Shaping a nanobody against ribosomal protein uL22

The target is large ribosomal subunit protein uL22 from Candidatus Marinimicrobia: MKAVAKARFIHQSPRKVRQVLDVVRGKQVEQAMNTLHFMPKKAARVIEKTIHSAVANAVNREGSKVNADNLFIETAFCDEGPRSRRFKARAMGRVNIRRRRSSHLTIIVADKEAKN

The binder is a nanobody that starts as: EVQLVESGGGLVQAGGSLRLFCAASGFTNSNRISAWLRQAPGKRREWVALIISRDNIGYADSVKDRFTISRDNAKNTVSLQMNSLKPEDTAIYFCARFGSSYEALWGQGTQVTVSS

The two are predicted to dock like this:
């Protein structure tokens, strides 16, 4: 069983998001949530919310068979989202352009299957 | 055998509050996922609130800051405090618990009706 959740247009750079994703990738969901809970990083809150959505999608499936003790973060990655640059510079006539990076987060939770 | 029973539903005016309760009749593992879901007439069931472990609580965006899920360990109950209710919150509310088994435990549901 696998369930997916996505968070798009996160106002955090992919680098900052990936730093937190690297900490939780492959962990059991309960472990990951405990780790994120005590992180004082904005990216941790967004990842926490996205994991909640993925778990909720898993449990909300018709005929769902979720083993809560074996639920783990199988996949966690972040793609670069749109950059907002030209909008502010042109309107204000200013030379300085702030490049605001955004991110698209994907999290997949799955039940672990016993391995030989 | 564990059974789930919802209570606390009813009719309330918009802006009002209700508190739903979900009691379990048997012993339960503290690592179980507890959830509230709802289904409005003619719509698909959607998740409302989720407890993954003691301290990891998530809400759907539509109810965030208005609803509060909580657990009473002494009574082995989970409750949902619903404030600032809107007509779109009208639905049958279900509690569910997911643990080490392939079968989720579901209550029969309790009706919440919010009049305009």
């Amino acid at each position: 069983m696998k369930a997916v959740a996505k968070a798009r247009f996160i106002h955090q750079s992919p680098r900052k998001v990936r730093q937190v994703l690297d900490v939780v990738r492959g962990k059991q969901v309960e472990q990951a949530m405990n780790t994120l809970h005590f992180m004082p990083k904005k990216a941790a809150r967004v990842i926490e919310k996205t994991i909640h959505s993925a778990v909720a999608n898993a449990v909300n499936r018709e005929g769902s068979k979720v083993n809560a003790d074996n639920l783990f973060i199988e996949t966690a990655f972040c793609d670069e989202g749109p950059r907002s640059r030209r909008f502010k510079a042109r309107a204000m006539g200013r030379v300085n352009i702030r490049r605001r990076r955004s991110s698209h987060l994907t999290i997949i939770v799955a039940d672990k299957e016993a391995k030989n | 055998e564990v059974q789930l029973v919802e209570s606390g539903g009813g009719l309330v005016q918009a802006g009002g509050s209700l508190r739903l309760f979900c009691a379990a009749s048997g012993f339960t593992n503290s690592n179980r996922i507890s959830a509230w879901l709802r289904q409005a007439p003619g719509k698909r069931r959607e998740w409302v609130a989720l407890i993954i472990s003691r301290d990891n609580i998530g809400y759907a965006d539509s109810v965030k800051d208005r609803f509060t899920i909580s657990r009473d360990n002494a009574k082995n109950t989970v409750s949902l405090q619903m404030n600032s209710l809107k007509p779109e919150d009208t639905a049958i509310y279900f509690c569910a618990r997911f643990g080490s088994s392939y079968e989720a435990l579901w209550g029969q549901g309790t009706q919440v009706t919010v009049s305009s």

The site takes in helical target residues around Val29 to Met33 and Lys49 to Asn60, plus the loop running on to Asp69. The binder meets it with all three CDR loops and with framework residues Leu37, Arg45, Trp47 and Asp61. Numbering is sequential along each chain and follows no antibody scheme. Every structure and outcome here is a computer prediction, and nothing was measured. Each variant carries replacements in the binder and is compared with the parent sequence, the best design so far.

What does p.Tyr102Arg do in CDR3? It is predicted to boost binding and joins the parent sequence. The tyrosine rests against target Lys65. Arginine keeps that contact, reaches target Asn67 and Glu113, and forms a salt bridge with target Asp111. A long, positive side chain plausibly suits these acidic neighbors, though the gain could also come from removing the ring.

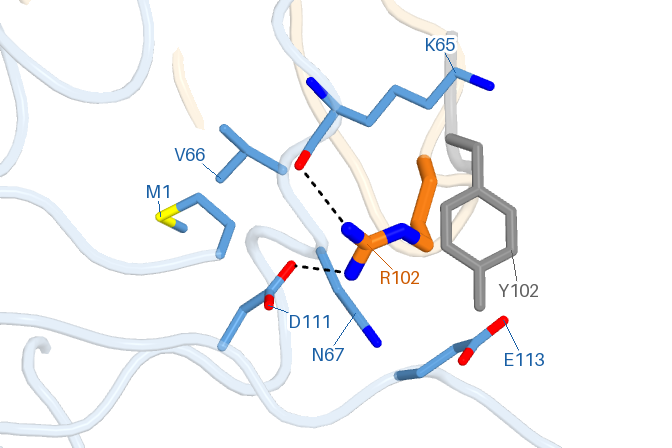
The p.Tyr102Arg replacement near target Lys65, Asn67, Asp111 and Glu113, with the old side chain gray, the new one orange and target residues blue. These views use one predicted model apiece and draw its polar contacts as dashes; the discussion ignores those that don't recur across predictions.

How does p.Glu103Asp fare next door? It ranks about level and is not kept. Glutamate has no lasting contact, whereas the shorter aspartate forms a salt bridge with target Lys65, and binder Arg102 adds a backbone hydrogen bond to target Val66. Exposed charge pairs compete with water, which may be why this one brings no benefit.

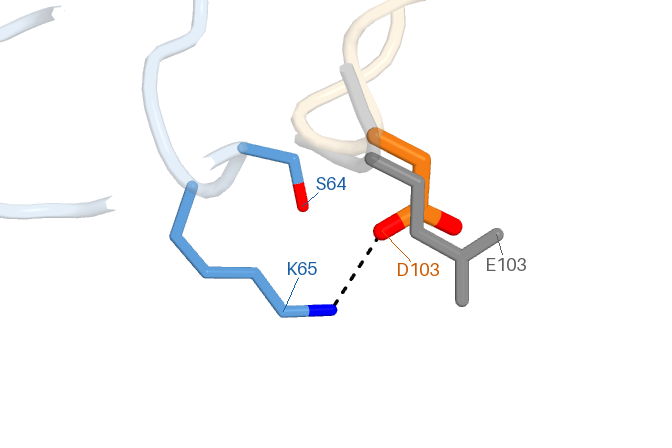
The p.Glu103Asp replacement beside target Ser64 and Lys65.

What follows from combining p.Arg32Tyr in CDR1 with p.Gly58Leu in CDR2? The result is a large predicted loss, and both are dropped. In the parent sequence, Arg32 forms salt bridges with target Glu30 and Asp69, while Gly58 only grazes target His52. The variant cannot be placed reliably on the target. Lost charge pairing or crowding by leucine could each be responsible.

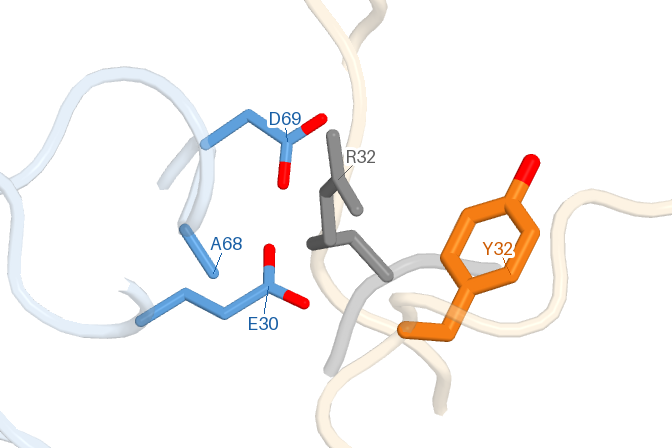
The p.Arg32Tyr replacement with target Glu30, Ala68 and Asp69.

What about p.Ser53Tyr in CDR2 together with p.Ser101Gly in CDR3? This variant is superior by the score, and both replacements enter the parent sequence. The binder's Ser53 hydrogen-bonds to target Glu30. Tyrosine gives up that bond but lies against target Val29, Glu30 and Ala68 and hydrogen-bonds to the Ala68 backbone. Position 101 skims the target loop before and after. The ring's broader coverage looks the likelier cause, although this pair alone cannot establish it.

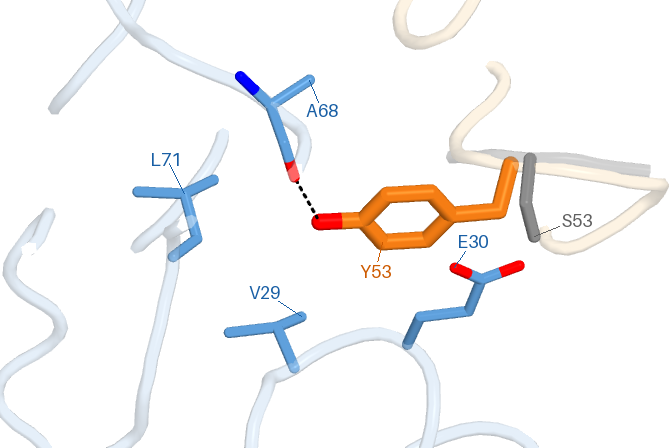
The p.Ser53Tyr replacement among target Val29, Glu30, Ala68 and Leu71.

Does p.Asn31Ile in CDR1 make a difference? The ranking is essentially unchanged, so asparagine stays. Neither side chain holds a steady contact with the target, leaving the added hydrophobic surface with no evident partner. Elsewhere, binder Ile52 leaves target Met33 and binder Gly99 loses its backbone hydrogen bond to target Ala68, without apparent cost.

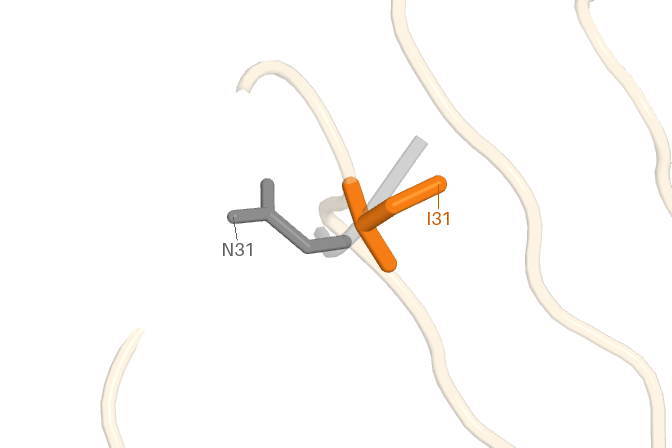
The p.Asn31Ile replacement, with no target residue close enough to be drawn.

How do p.Ile33Met in CDR1 and p.Asn56Asp in CDR2 perform together? They rank far worse and are discarded. Binder Ile33 normally sits against target Val59 and Ala68, and binder Asn56 against target Met33 and His52. With both replaced, the model finds no dependable binding arrangement. Flexible methionine may fit less snugly, or aspartate may bring a charge where it is unwelcome, but the effects cannot be separated.

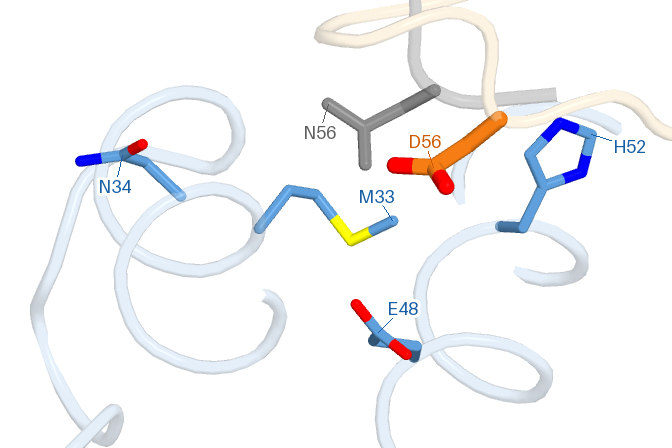
The p.Asn56Asp replacement near target Met33, Asn34, Glu48 and His52.

And what does p.Asn56Ser do by itself? It gives a predicted gain and is carried forward. Asparagine leans on target Met33 and His52, while serine makes a hydrogen bond to His52. Binder Leu50 also comes into contact with that histidine. A small, neutral hydroxyl group seems to supply a polar partner while letting its neighbors settle closer.

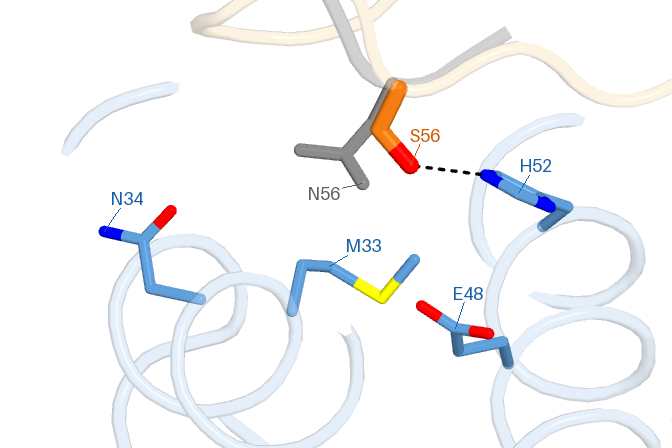
The p.Asn56Ser replacement near target Met33, Asn34, Glu48 and His52.

What is the effect of p.Ile52Thr in CDR2? It is predicted to diminish binding sharply, so the parent sequence stands. The binder's isoleucine nestles against target Met33 and His52, and the threonine variant yields no trustworthy model of the complex. Threonine is similarly branched but smaller and polar, which suggests that this spot needs nonpolar bulk.

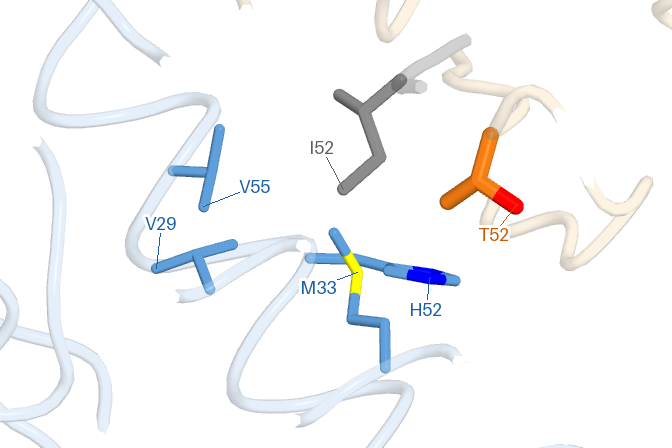
The p.Ile52Thr replacement among target Val29, Met33, His52 and Val55.

Where does p.Tyr53Thr in CDR2 land when paired with p.Arg102Gln in CDR3? The pair is far inferior by the score and is set aside. Threonine touches only target Glu30, giving up the ring's contacts with Val29 and Ala68. Glutamine loses the salt bridge to target Asp111 and the hold on Lys65, and merely brushes Val66. Either loss could account for the result.

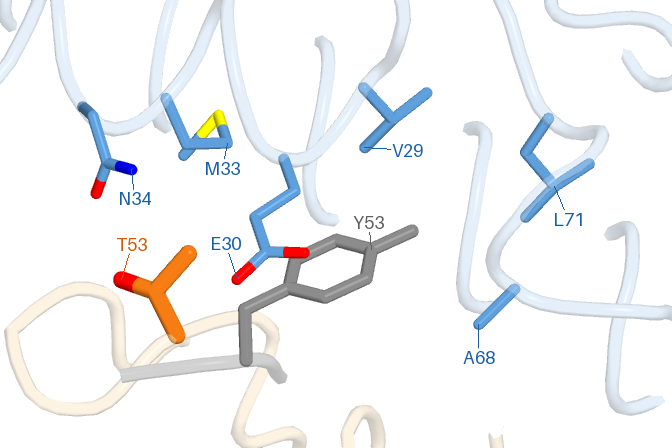
The p.Tyr53Thr replacement with target Val29, Glu30, Met33 and Ala68.

How does the design respond to p.Leu50Ser in CDR2? A large predicted loss follows, and leucine is retained. It covers His52, Val55 and Ala56 on the target helix, whereas serine offers just a hydrogen bond to His52. That bond apparently cannot make up for uncovering a largely hydrophobic patch.

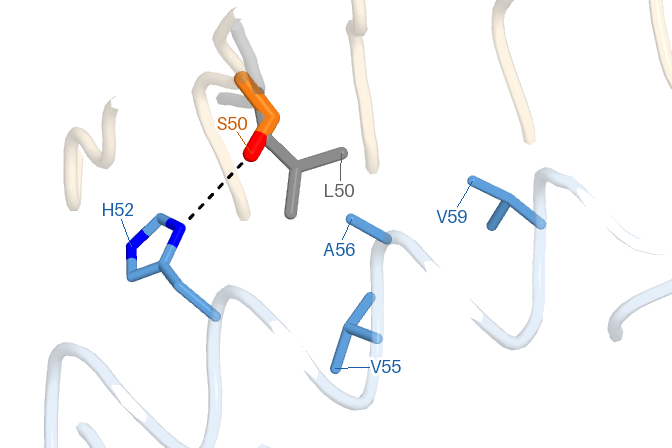
The p.Leu50Ser replacement facing target His52, Val55, Ala56 and Val59.

What happens with p.Tyr53Thr alone? It ranks far worse and is rejected. Again threonine keeps only target Glu30, losing Val29 and both the contact and the hydrogen bond with Ala68. Binder Ile52 picks up target Val29 and Val55, but binder Ile33 loses target Val59. This replacement is enough to explain the earlier paired loss, and it supports the idea that the ring matters because it spans the target's helix and loop.

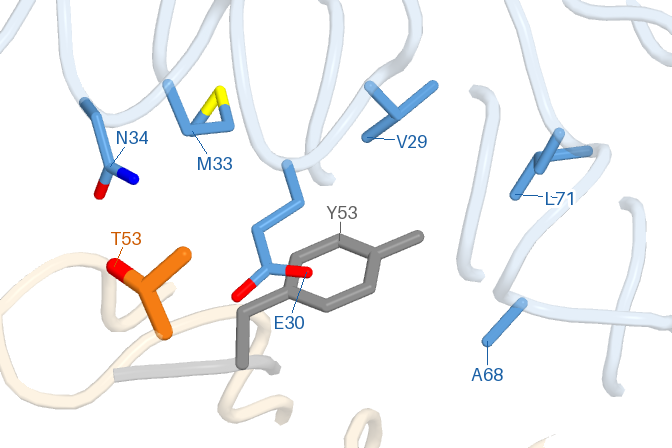
The lone p.Tyr53Thr replacement with target Val29, Glu30, Met33 and Ala68.

What comes of p.Gly58Asn in CDR2? It is inferior by the score, so glycine remains. Where glycine hardly reaches target His52, asparagine presses against it and hydrogen-bonds to target Ser53. Further hydrogen bonds appear elsewhere, while binder Trp47 loses contact with target Ser53. The added contacts do not explain the loss. Space may be tight here, which would also fit the earlier variant containing Leu58.

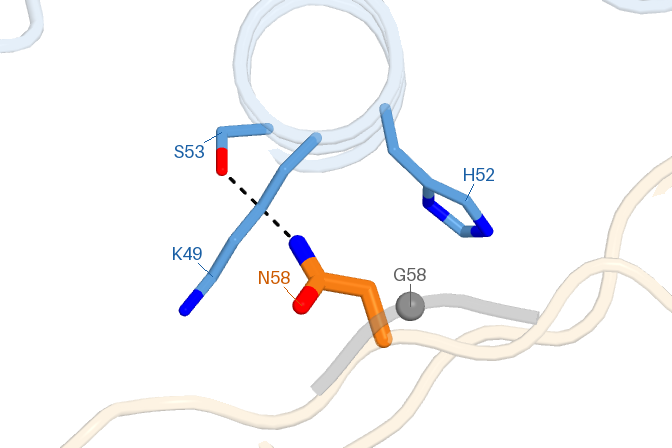
The p.Gly58Asn replacement beside target Lys49, His52 and Ser53.

How does p.Arg102Ser in CDR3 compare with the parent sequence? Predicted binding is about the same, and arginine stays. Serine gives up the salt bridge to target Asp111 and the hydrogen bond to the target Lys65 backbone, keeping only a faint touch on Lys65. Those interactions therefore look dispensable in this background, and the earlier gain from arginine may owe something to the removal of tyrosine.

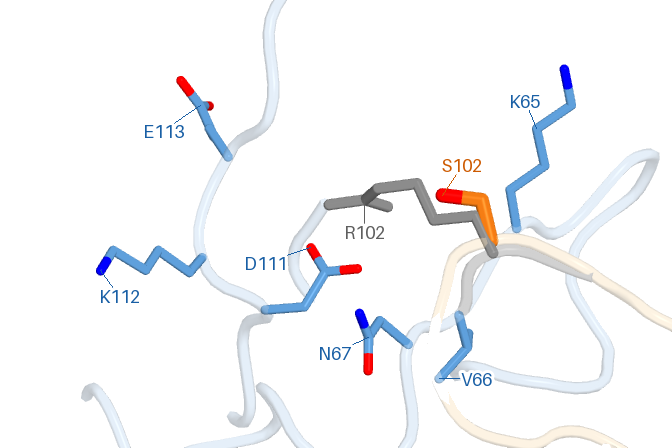
The p.Arg102Ser replacement near target Lys65, Asn67, Asp111 and Glu113.

What does the model make of p.Gly99Gln in CDR3? It is predicted to diminish binding and is not adopted. Glycine makes a backbone-to-backbone hydrogen bond with target Ala68, while glutamine makes no stable contact. Binder Arg102 also lets go of target Lys65, and binder Leu50 of target His52. Since the Ala68 bond disappeared harmlessly with p.Asn31Ile, the cost more likely reflects a wider shift when a side chain replaces glycine.

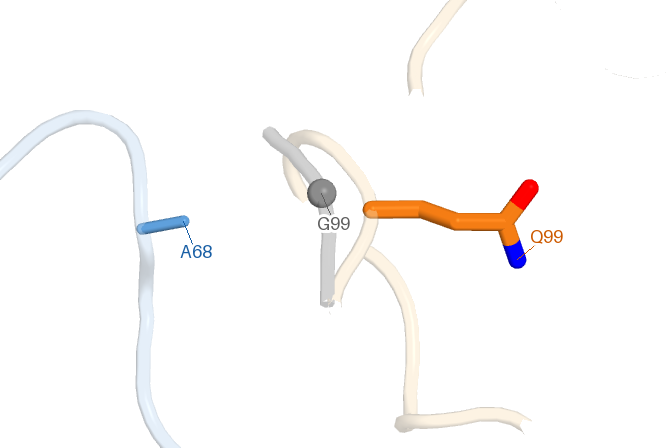
The p.Gly99Gln replacement next to target Ala68.

How does p.Leu50Met in CDR2 turn out? It ranks worse, leaving leucine in place, though the drop is smaller than with serine. Methionine touches the same target residues, His52, Val55 and Ala56, so the contacts alone do not explain it. Nonpolar character seems to preserve part of the fit, with leucine's branched, less flexible shape perhaps supplying the rest.

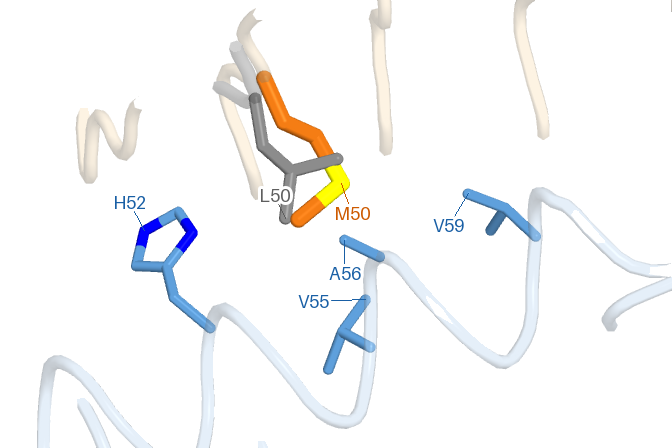
The p.Leu50Met replacement facing target His52, Val55, Ala56 and Val59.

What if p.Gly101Ser restores the original CDR3 residue? The score shows no real difference, and glycine is kept. Both residues lie lightly against target Val66 and Asn67, and a new hydrogen bond from binder Arg102 to the target Lys112 backbone brings no evident benefit. This points to Tyr53 as the source of the gain when positions 53 and 101 changed together.

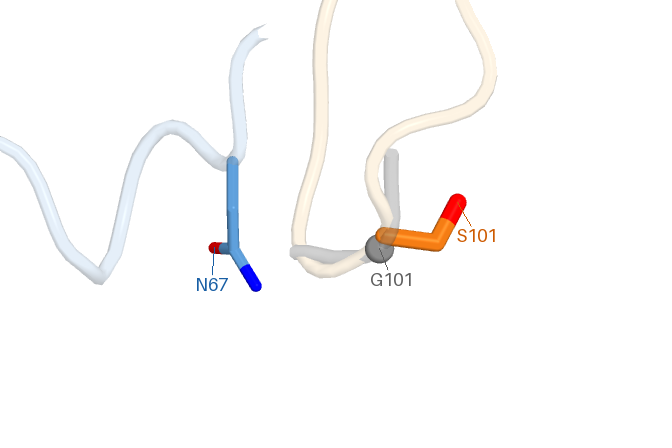
The p.Gly101Ser replacement beside target Asn67.

What results from p.Asn31Ile in CDR1 combined with p.Arg102Ile in CDR3? This is a predicted loss, and neither is kept. Position 31 still has no steady partner. Ile102 abandons target Lys65 and Asp111 and only skims Val66, while binder Gly99 loses its bond to target Ala68. Because p.Asn31Ile was neutral in an earlier parent sequence, Ile102 is the likelier cause. Serine was tolerated there, so a hydrophobic branch in polar surroundings is a better explanation than the missing salt bridge.

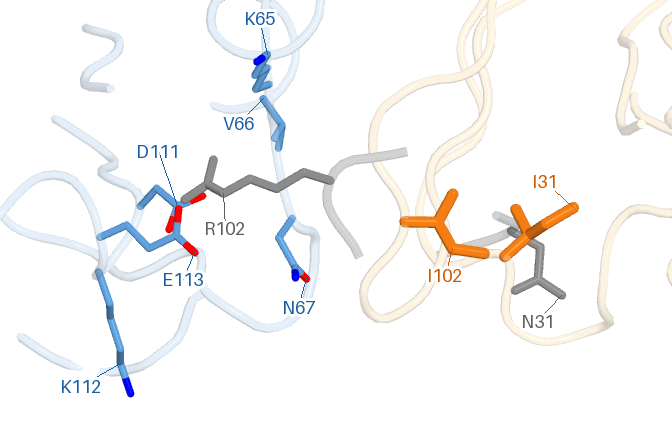
The p.Arg102Ile and p.Asn31Ile replacements, with target Lys65, Val66, Asn67 and Asp111.

The best design carries p.Ser53Tyr, p.Asn56Ser, p.Ser101Gly and p.Tyr102Arg, and ranks far better than the start, with a confidently predicted interface: EVQLVESGGGLVQAGGSLRLFCAASGFTNSNRISAWLRQAPGKRREWVALIIYRDSIGYADSVKDRFTISRDNAKNTVSLQMNSLKPEDTAIYFCARFGSGREALWGQGTQVTVSS

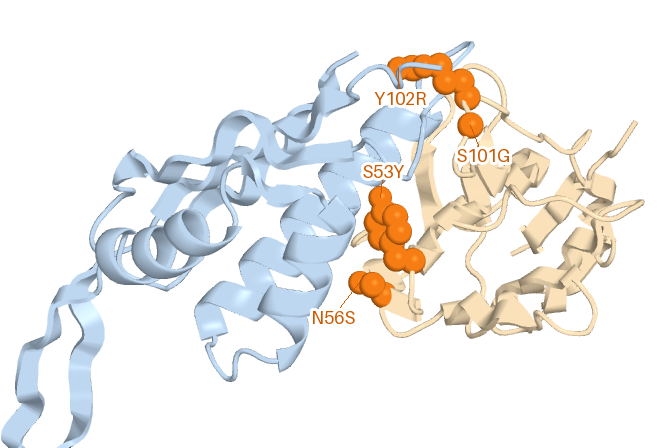
The whole final complex, with the target pale blue, the binder pale orange and side chains that differ from the start shown as orange spheres.

Against this target, the predictions favor a closely fitted, largely nonpolar CDR2. Binder Leu50 covers target His52, Val55 and Ala56, binder Ile52 meets target Met33 and His52, and binder Tyr53 spans target Val29, Glu30 and Ala68. Small polar residues at any of these binder positions bring large predicted losses, and even methionine falls short at 50. Beside this core, the predictions prefer a small, neutral serine at binder position 56 to hydrogen-bond with target His52, and glycine at binder positions 58 and 99.

The model also places binder Arg32 between target Glu30 and Asp69, binder Ile33 and Phe98 against target Val59, and the framework along the target helix from Lys49 to Asn60. These are sensible to preserve, although none was tested alone. Binder positions 31, 101 and 103 tolerate the replacements tried, and 102 does about equally well with arginine or serine, while tyrosine and probably isoleucine suit it less. Above all, the predictions favor keeping the nonpolar fit rather than trading it for hydrogen bonds, and they give little reward for extra salt bridges at the edge.